The target was a bacterial DUF177 domain-containing protein.

Target sequence: MTDLKFNLAQLLREEMGSRRDYEFTEQALPLDEQLMLREVRGTVRFTRTASGVWANAKAQGVVRIMCVRSLEEFDYPVEVAFADQFHAVVDIFTGGGLPQPTEDDPFLLNELHMADIGEALREYTLLALPLNPVSPAYRDQPVSYTVQSEGLEDDDEVMEVAPERSAEQDGGEPDVQALKAWAERHNRRSGRS

Starting binder sequence: MSRRGRRLRARLRASLFKIQRKILASAGKSAEEVWEIVKEDMAEFMRLAEEYLEQKEEERRRQ

Modelled complex:
């Protein structure tokens, strides 16, 4: 695993709006303990801002994931695009510390003015993957236990998915939804909700 | 959403993918047997879900 790091010291010395464009490739980028984004290729543009740089990136690669229909792994091609702020922590001209951003847990340049887009790429790739992957060979078959996958992307569905889904709605593979409902019943964490 | 919120959401999705793989690999087993295989991962998922929802609520209040 190699880092996706870029030295931006020269860019930080330039006027706001100055830009650097980079191409990158990576053989493998771990997404978590079991998932890996492979054959990564992409581009990133860094634009000098008042507090550091704005990163605008596009990347593509493949993730080996399990098809919920066949129970076999397959290569899922993914395209990821993101834009985010990387805040400087050290003033390039004075060497002094810079104010902490108000954003919770923002991306930061390091003290040597390096941007590491690996974390951003991992996070945005995980957000782009389908919750219920189906390989092309099985795409026309009904997915009877698909949860509300859109909810994990933009609302409170995470809580709704975790607490409750009836197994009776299940057509042929009761695994995910039935198990979630069964597990929540047995978990009984606050069962008196 | 803040970067912390996105990171939590990404971790939550990774946890879900892990549970799904274990459930799918357990085809043919009883529900009780499957629960024993995934119960620790499910607890972790629920913990991440609570943290994520707390983060979303906190961010909503600041907006």
């Amino acid at each position: 695993m190699t880092d996706l790091k870029f030295n931006l010291a020269q860019l930080l010395r330039e006027e706001m709006g100055s830009r650097r464009d980079y191409e990158f490739t990576e053989q493998a980028l771990p997404l978590d303990e079991q998932l890996m984004l492979r054959e990564v290729r992409g581009t990133v543009r860094f634009t000098r801002t008042a507090s550091g740089v704005w990163a605008n990136a596009k990347a593509q690669g493949v993730v080996r994931i399990m098809c919920v229909r066949s129970l076999e792994e397959f290569d899922y091609p993914v395209e990821v695009a993101f834009a985010d702020q990387f805040h400087a922590v050290v003033d390039i001209f004075t060497g002094g510390g810079l104010p902490q951003p108000t954003e919770d847990d923002p991306f930061l340049l390091n003290e040597l003015h390096m941007a590491d887009i690996g974390e951003a790429l991992r996070e945005y790739t995980l957000l782009a993957l389908p919750l219920n992957p189906v390989s092309p060979a099985y795409r026309d078959q009904p997915v009877s236990y698909t949860v509300q996958s859109e909810g994990l992307e933009d609302d409170d569905e995470v809580m709704e998915v975790a607490p409750e889904r009836s197994a009776e709605q299940d057509g042929g593979e009761p695994d995910v939804q039935a198990l979630k409902a069964w597990a929540e019943r047995h978990n009984r964490r606050s069962g008196r909700s | 959403m803040s970067r912390r919120g996105r990171r939590l959401r990404a971790r939550l999705r990774a946890s879900l993918f892990k549970i799904q793989r274990k459930i799918l690999a357990s085809a043919g087993k009883s529900a009780e047997e499957v629960w024993e295989i995934v119960k620790e991962d499910m607890a972790e998922f629920m913990r991440l879900a609570e943290e994520y929802l707390e983060q979303k609520e906190e961010e909503r209040r600041r907006q």

All structures and binding effects described here were computed, not measured.

The first variant combined L16Y and I19V in the binder's first helix. L16 had only grazed target L131 and L152, and I19 had no lasting contact. Predicted binding improved, and this became the baseline. In a shifted pose, Y16 lay against target L131, P174 and L179 and hydrogen-bonded to N132 and the L131 backbone. V19 stayed unengaged, so the tyrosine's ring and hydroxyl offered the likelier explanation, though neither mutation was tested alone.

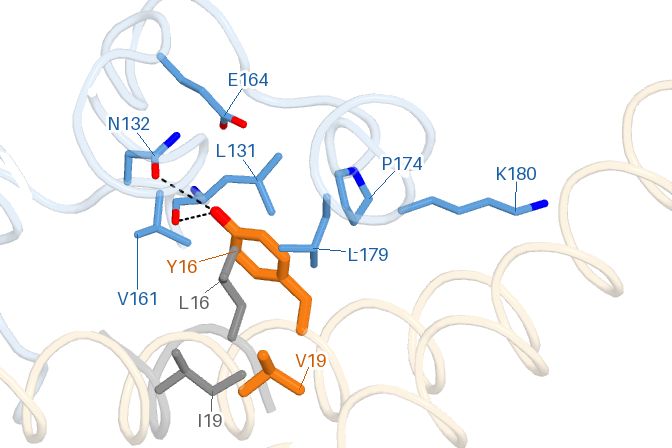
L16Y and I19V near target L131, N132, P174 and L179, with old side chains gray, new ones orange and target residues blue. Each close-up shows one of several predicted models, with close polar atoms joined by dashes; the description keeps to bonds found in a majority of the models.

In the second helix, V34N and M46Q replaced residues touching target L152 and K180, respectively. Predicted binding was essentially unchanged, and the baseline stayed. The pose moved, with N34 hydrogen-bonding to target N187 and Q46 meeting target V176, perhaps an even trade.

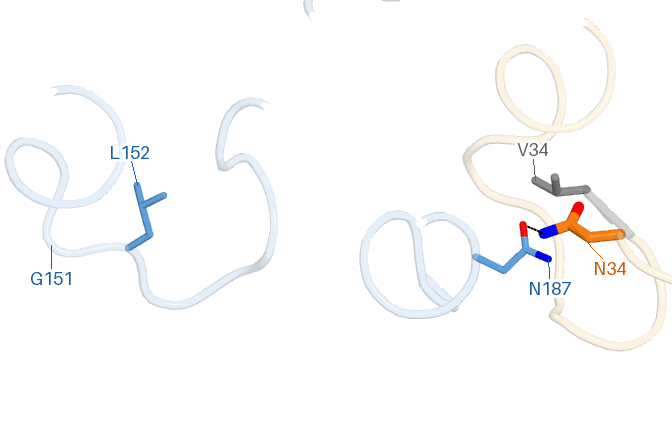
V34N with target G151, L152 and N187.

Next came R9N and L24Y. R9 had touched target L127 and hydrogen-bonded to the G171 and G172 backbone, while binder L24 rested on target M66, V68 and L71. Predicted affinity held level, so neither was kept. N9 retained the L127 and G172 contacts, and Y24 covered the same hydrophobic patch as leucine, which may explain the tolerance.

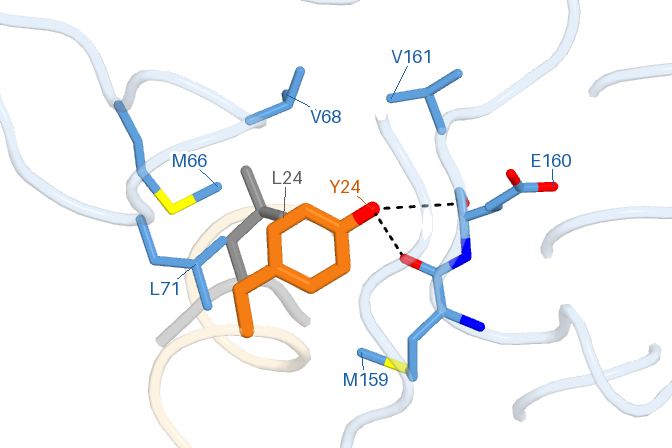
L24Y with target M66, V68, L71 and M159.

Y16L and K56E replaced the tyrosine bonded to target L131 and N132 and a second-helix lysine paired with target E173. This variant was a far poorer predicted binder. L16 kept only the L179 contact, and E56 had no steady partner. Losing the tyrosine's hydrogen bonds plausibly hurt, but so might placing an acid near E173.

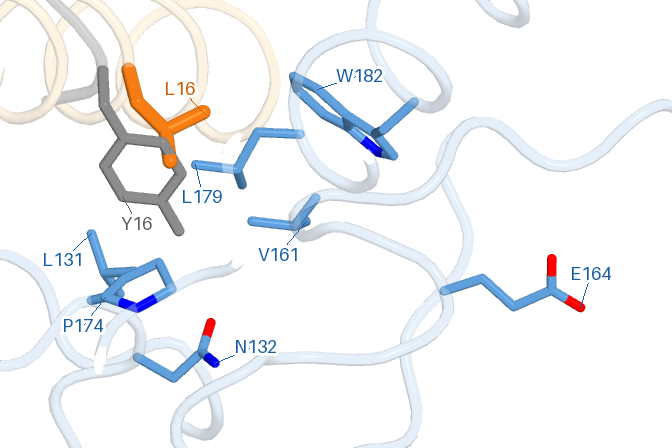
Y16L with target L131, N132, P174 and L179.

R9F and A27Q changed the arginine beside target L127 and a loop alanine that brushed target L71. Predicted binding was greatly reduced. The binder could not be placed reliably, leaving no contacts to explain why.

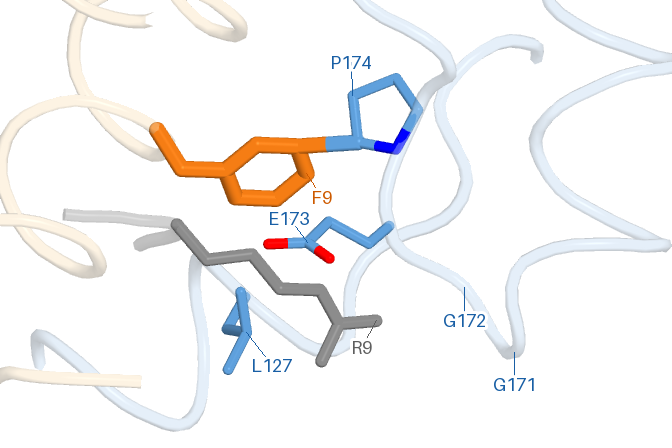
R9F with target L127 and G171 to P174.

R9L altered the same arginine, together with M46V at the contact with target K180. Predicted affinity increased, and both mutations joined the baseline. L9 gave up the backbone hydrogen bonds and nestled against target L127 and E173, while V46 still touched K180. Aliphatic packing apparently sufficed at position 9, although the gain could have come from either mutation.

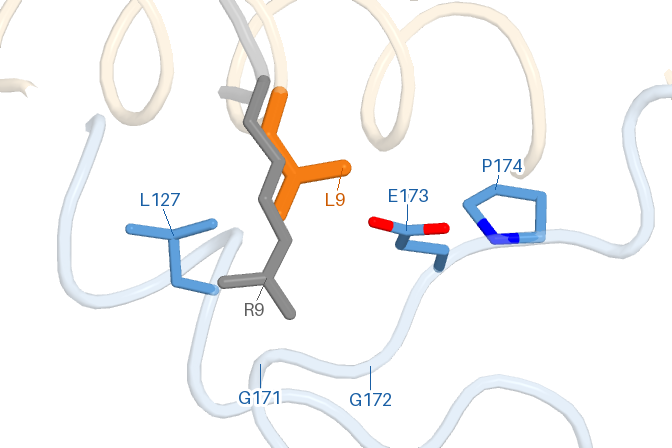
R9L with target L127 and E173.

R3D was paired with L24V. Near the binder's N-terminus, R3 had formed salt bridges with target D84 and D104; L24 sat on the target's M66, V68 and L71 patch. The variant was predicted to bind worse. D3 put a negative charge beside both acids, and the shorter V24 no longer reached V68. Repulsion, lost packing or both could have been responsible.

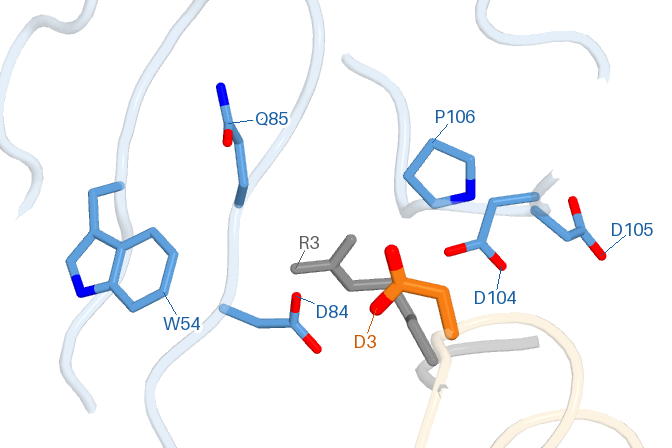
R3D with target D84, D104, D105 and P106.

R3V alone then replaced that salt-bridging arginine. Predicted binding was about the same, and the baseline stood. V3 only skimmed target D104 to P106, so the bridges seemed dispensable. By inference, the preceding loss owed more to the added acid or to L24V than to removing arginine.

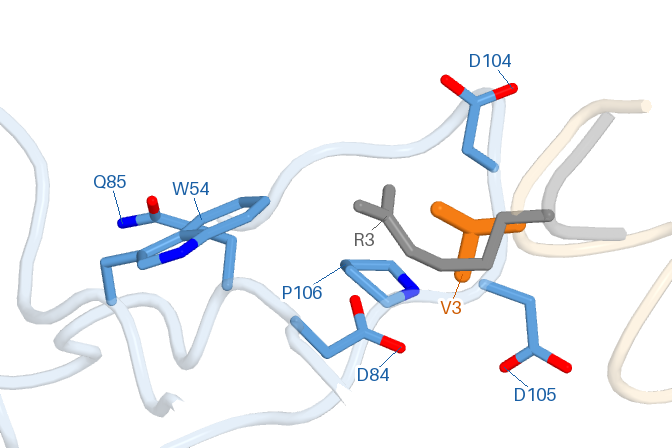
R3V with target D84, D104, D105 and P106.

F17N and A25K followed, both in the first helix. F17 had been lodged among target L35, L129, P130 and L131, and A25 scarcely reached target M66. Predicted affinity hardly moved, and neither was adopted. N17 hydrogen-bonded to target D32 and K25 leaned on M66, possibly offsetting the lost aromatic packing.

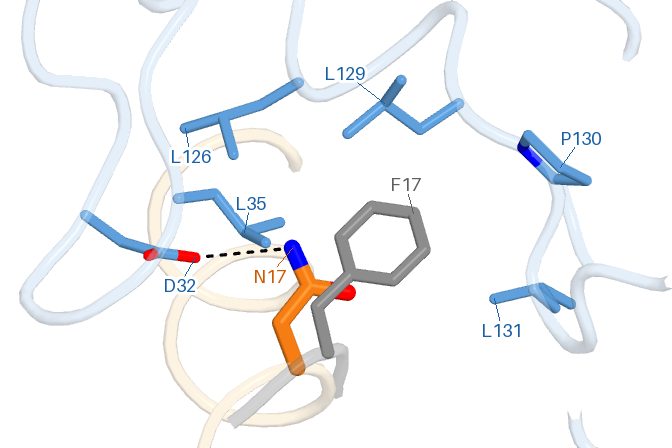
F17N with target D32, L35 and L129 to L131.

L24M and K56L changed the leucine on the target's M66 patch and the lysine paired with target E173. Predicted affinity decreased. M24 touched the same patch, whereas L56 made no stable contact. A more flexible side chain at 24 or the missing charge at 56 might have been the cost.

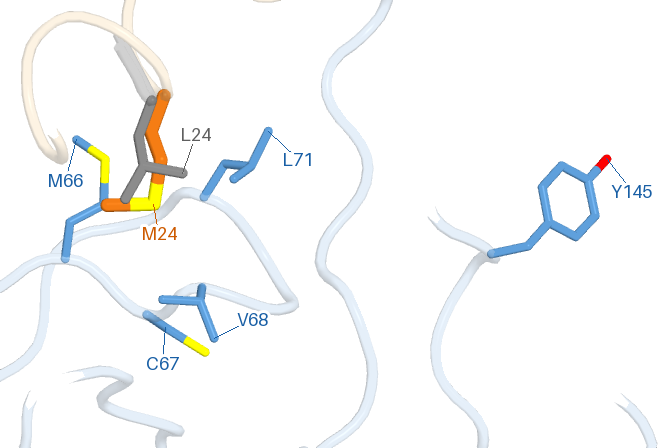
L24M with target M66, V68, L71 and Y145.

R13E and R21D reversed two charges on the first helix. R13 had hydrogen-bonded to the target backbone at L126, L129 and G172, and R21 lay against target Q34 and L35. The variant was predicted to bind far worse, and no dependable pose emerged. Glutamate cannot donate hydrogen bonds to backbone carbonyls as arginine does, a plausible cause that could not be separated from R21D.

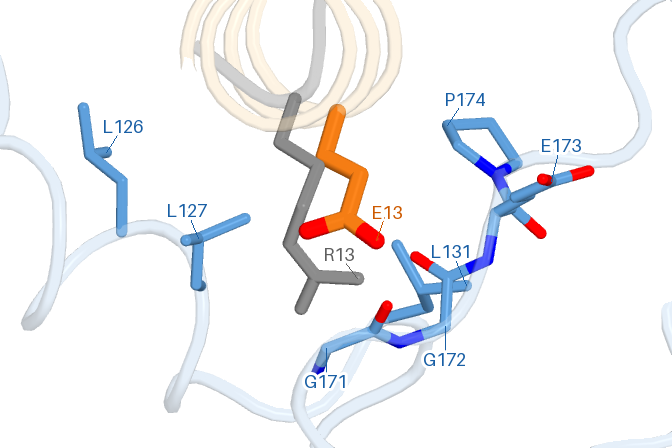
R13E, laid onto the baseline's pose, with target L126, L127, L131 and G172.

R11D reversed the charge of a first-helix residue with no persistent target contact. It was a better predicted binder and became the baseline. D11 formed a salt bridge with target R122, so the gain probably came from turning a like charge into a complementary one. Binder R3 also traded its bridges to target D84 and D104 for contacts including D105 and F107.

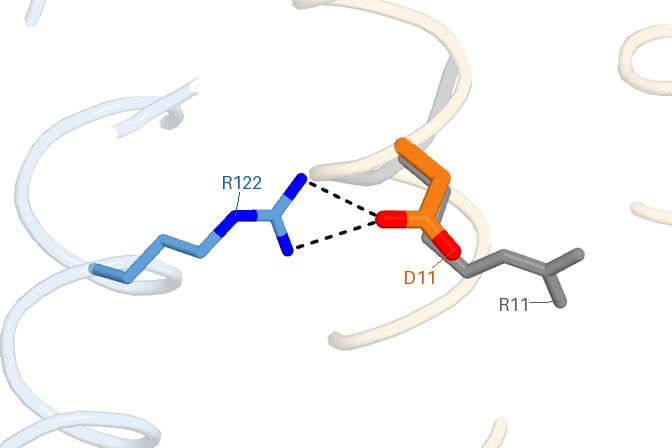
R11D with target R122.

Another variant joined R6K with E32T. R6 had bridged to target D84, hydrogen-bonded to Y124 and touched L127, while binder E32 just brushed target S190. Predicted binding was effectively unchanged, and the baseline remained. K6 kept only the Y124 hydrogen bond and T32 grazed target S193, suggesting that the D84 bridge was not essential.

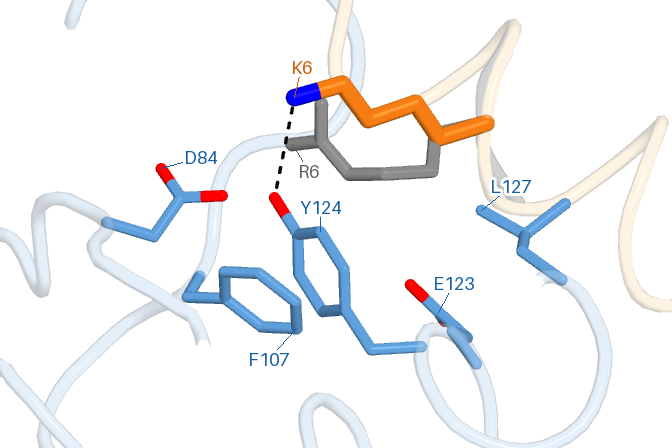
R6K with target D84, Y124 and L127.

A25E lengthened the alanine at the edge of target M66. It made no clear difference to predicted affinity and was not retained. E25 rested on M66 as lysine had, so this position appeared indifferent to charge.

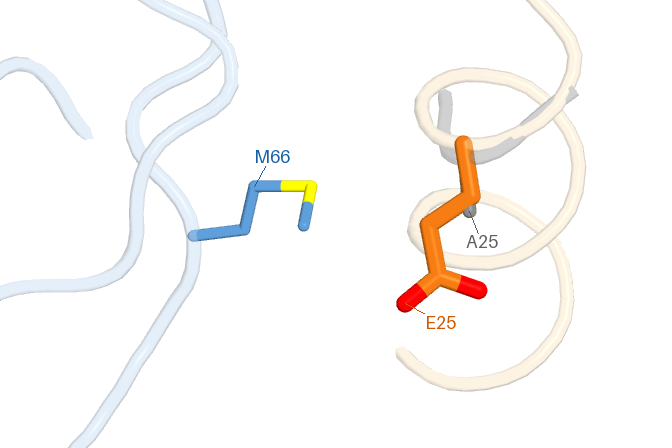
A25E with target M66.

L9V and A14H came together. L9 had contacted target L127 and E173, and A14 fitted against target D32 and L126. Predicted affinity decreased sharply. V9 retained only L127, while H14 hydrogen-bonded to D32 but lost L126. Histidine may have been too bulky for the alanine's site, or valine too short and too poor a helix former.

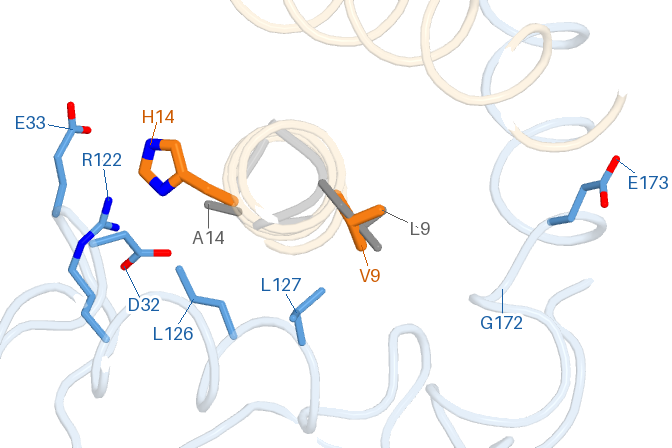
A14H and L9V with target D32, L126, L127 and E173.

K56R exchanged the lysine bridging to target E173 for another basic residue. Predicted binding stayed about level, and lysine was kept. R56 had no steady target contact, which suggested that losing this bridge did not by itself explain the declines in the K56E and K56L variants.

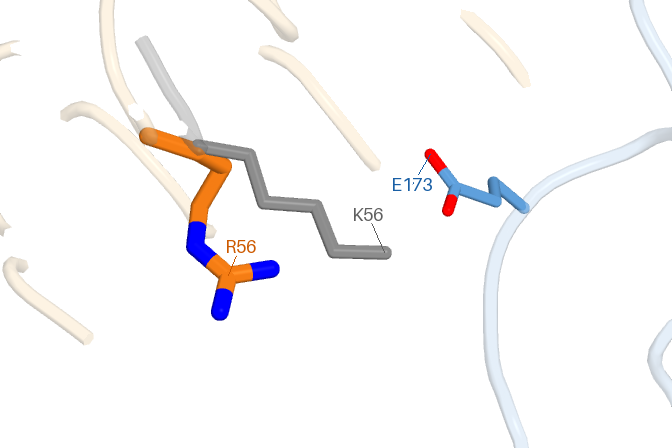
K56R with target E173.

D11R and V34Y replaced the aspartate paired with target R122 and a valine now touching target W182. Predicted binding was reduced. R11 found no partner, and Y34 lay against target V147 instead. The lost salt bridge fitted the earlier R11D result, though the tyrosine may have contributed.

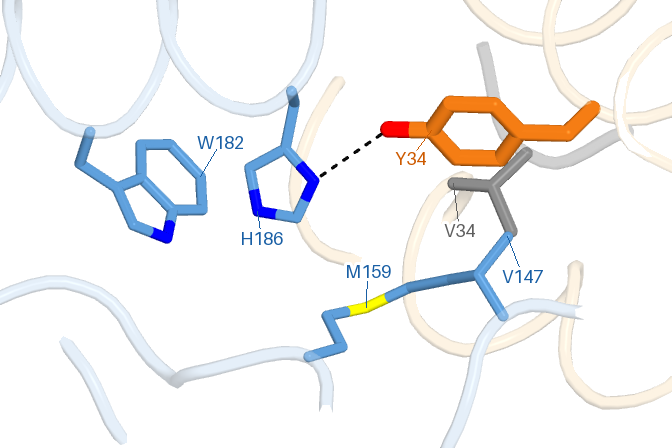
V34Y with target V147 and W182.

The best design overall carried R9L, R11D, L16Y, I19V and M46V. It was predicted to bind far better than the start, with a confidently modelled interface.

Final binder sequence: MSRRGRRLLADLRASYFKVQRKILASAGKSAEEVWEIVKEDMAEFVRLAEEYLEQKEEERRRQ

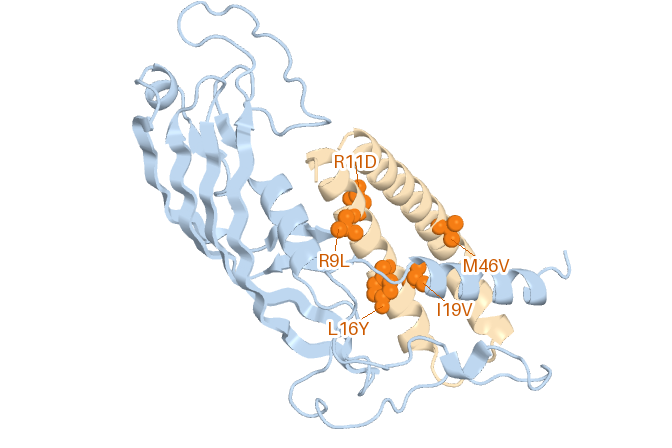
The final complex, with the target pale blue, the binder pale orange and side chains that differ from the start as orange spheres.

Against this target, the predictions favored a first helix combining hydrophobic packing with well-placed polar groups. The clearest evidence was for aspartate at binder position 11, opposite target R122. Paired mutations also pointed to tyrosine at 16 for target L131 and N132, arginine at 13 for the target backbone, leucine at 9 on target L127, and a small residue at 14 against target L126. At 24, leucine or tyrosine suited the target's M66, V68 and L71 patch. The second helix laid binder V34, W35, V38, M42, F45 and V46 along the target helix from V176 to N187, although most of these were never varied.

The predictions tolerated valine at binder position 3, lysine at 6, either charge at 25 and, alongside A25K, asparagine at 17. They disfavored arginine at 11 and, with blame uncertain within each pair, variants carrying acids at 3, 13, 21 or 56, phenylalanine or valine at 9, histidine at 14, leucine at 16 or 56, and valine or methionine at 24.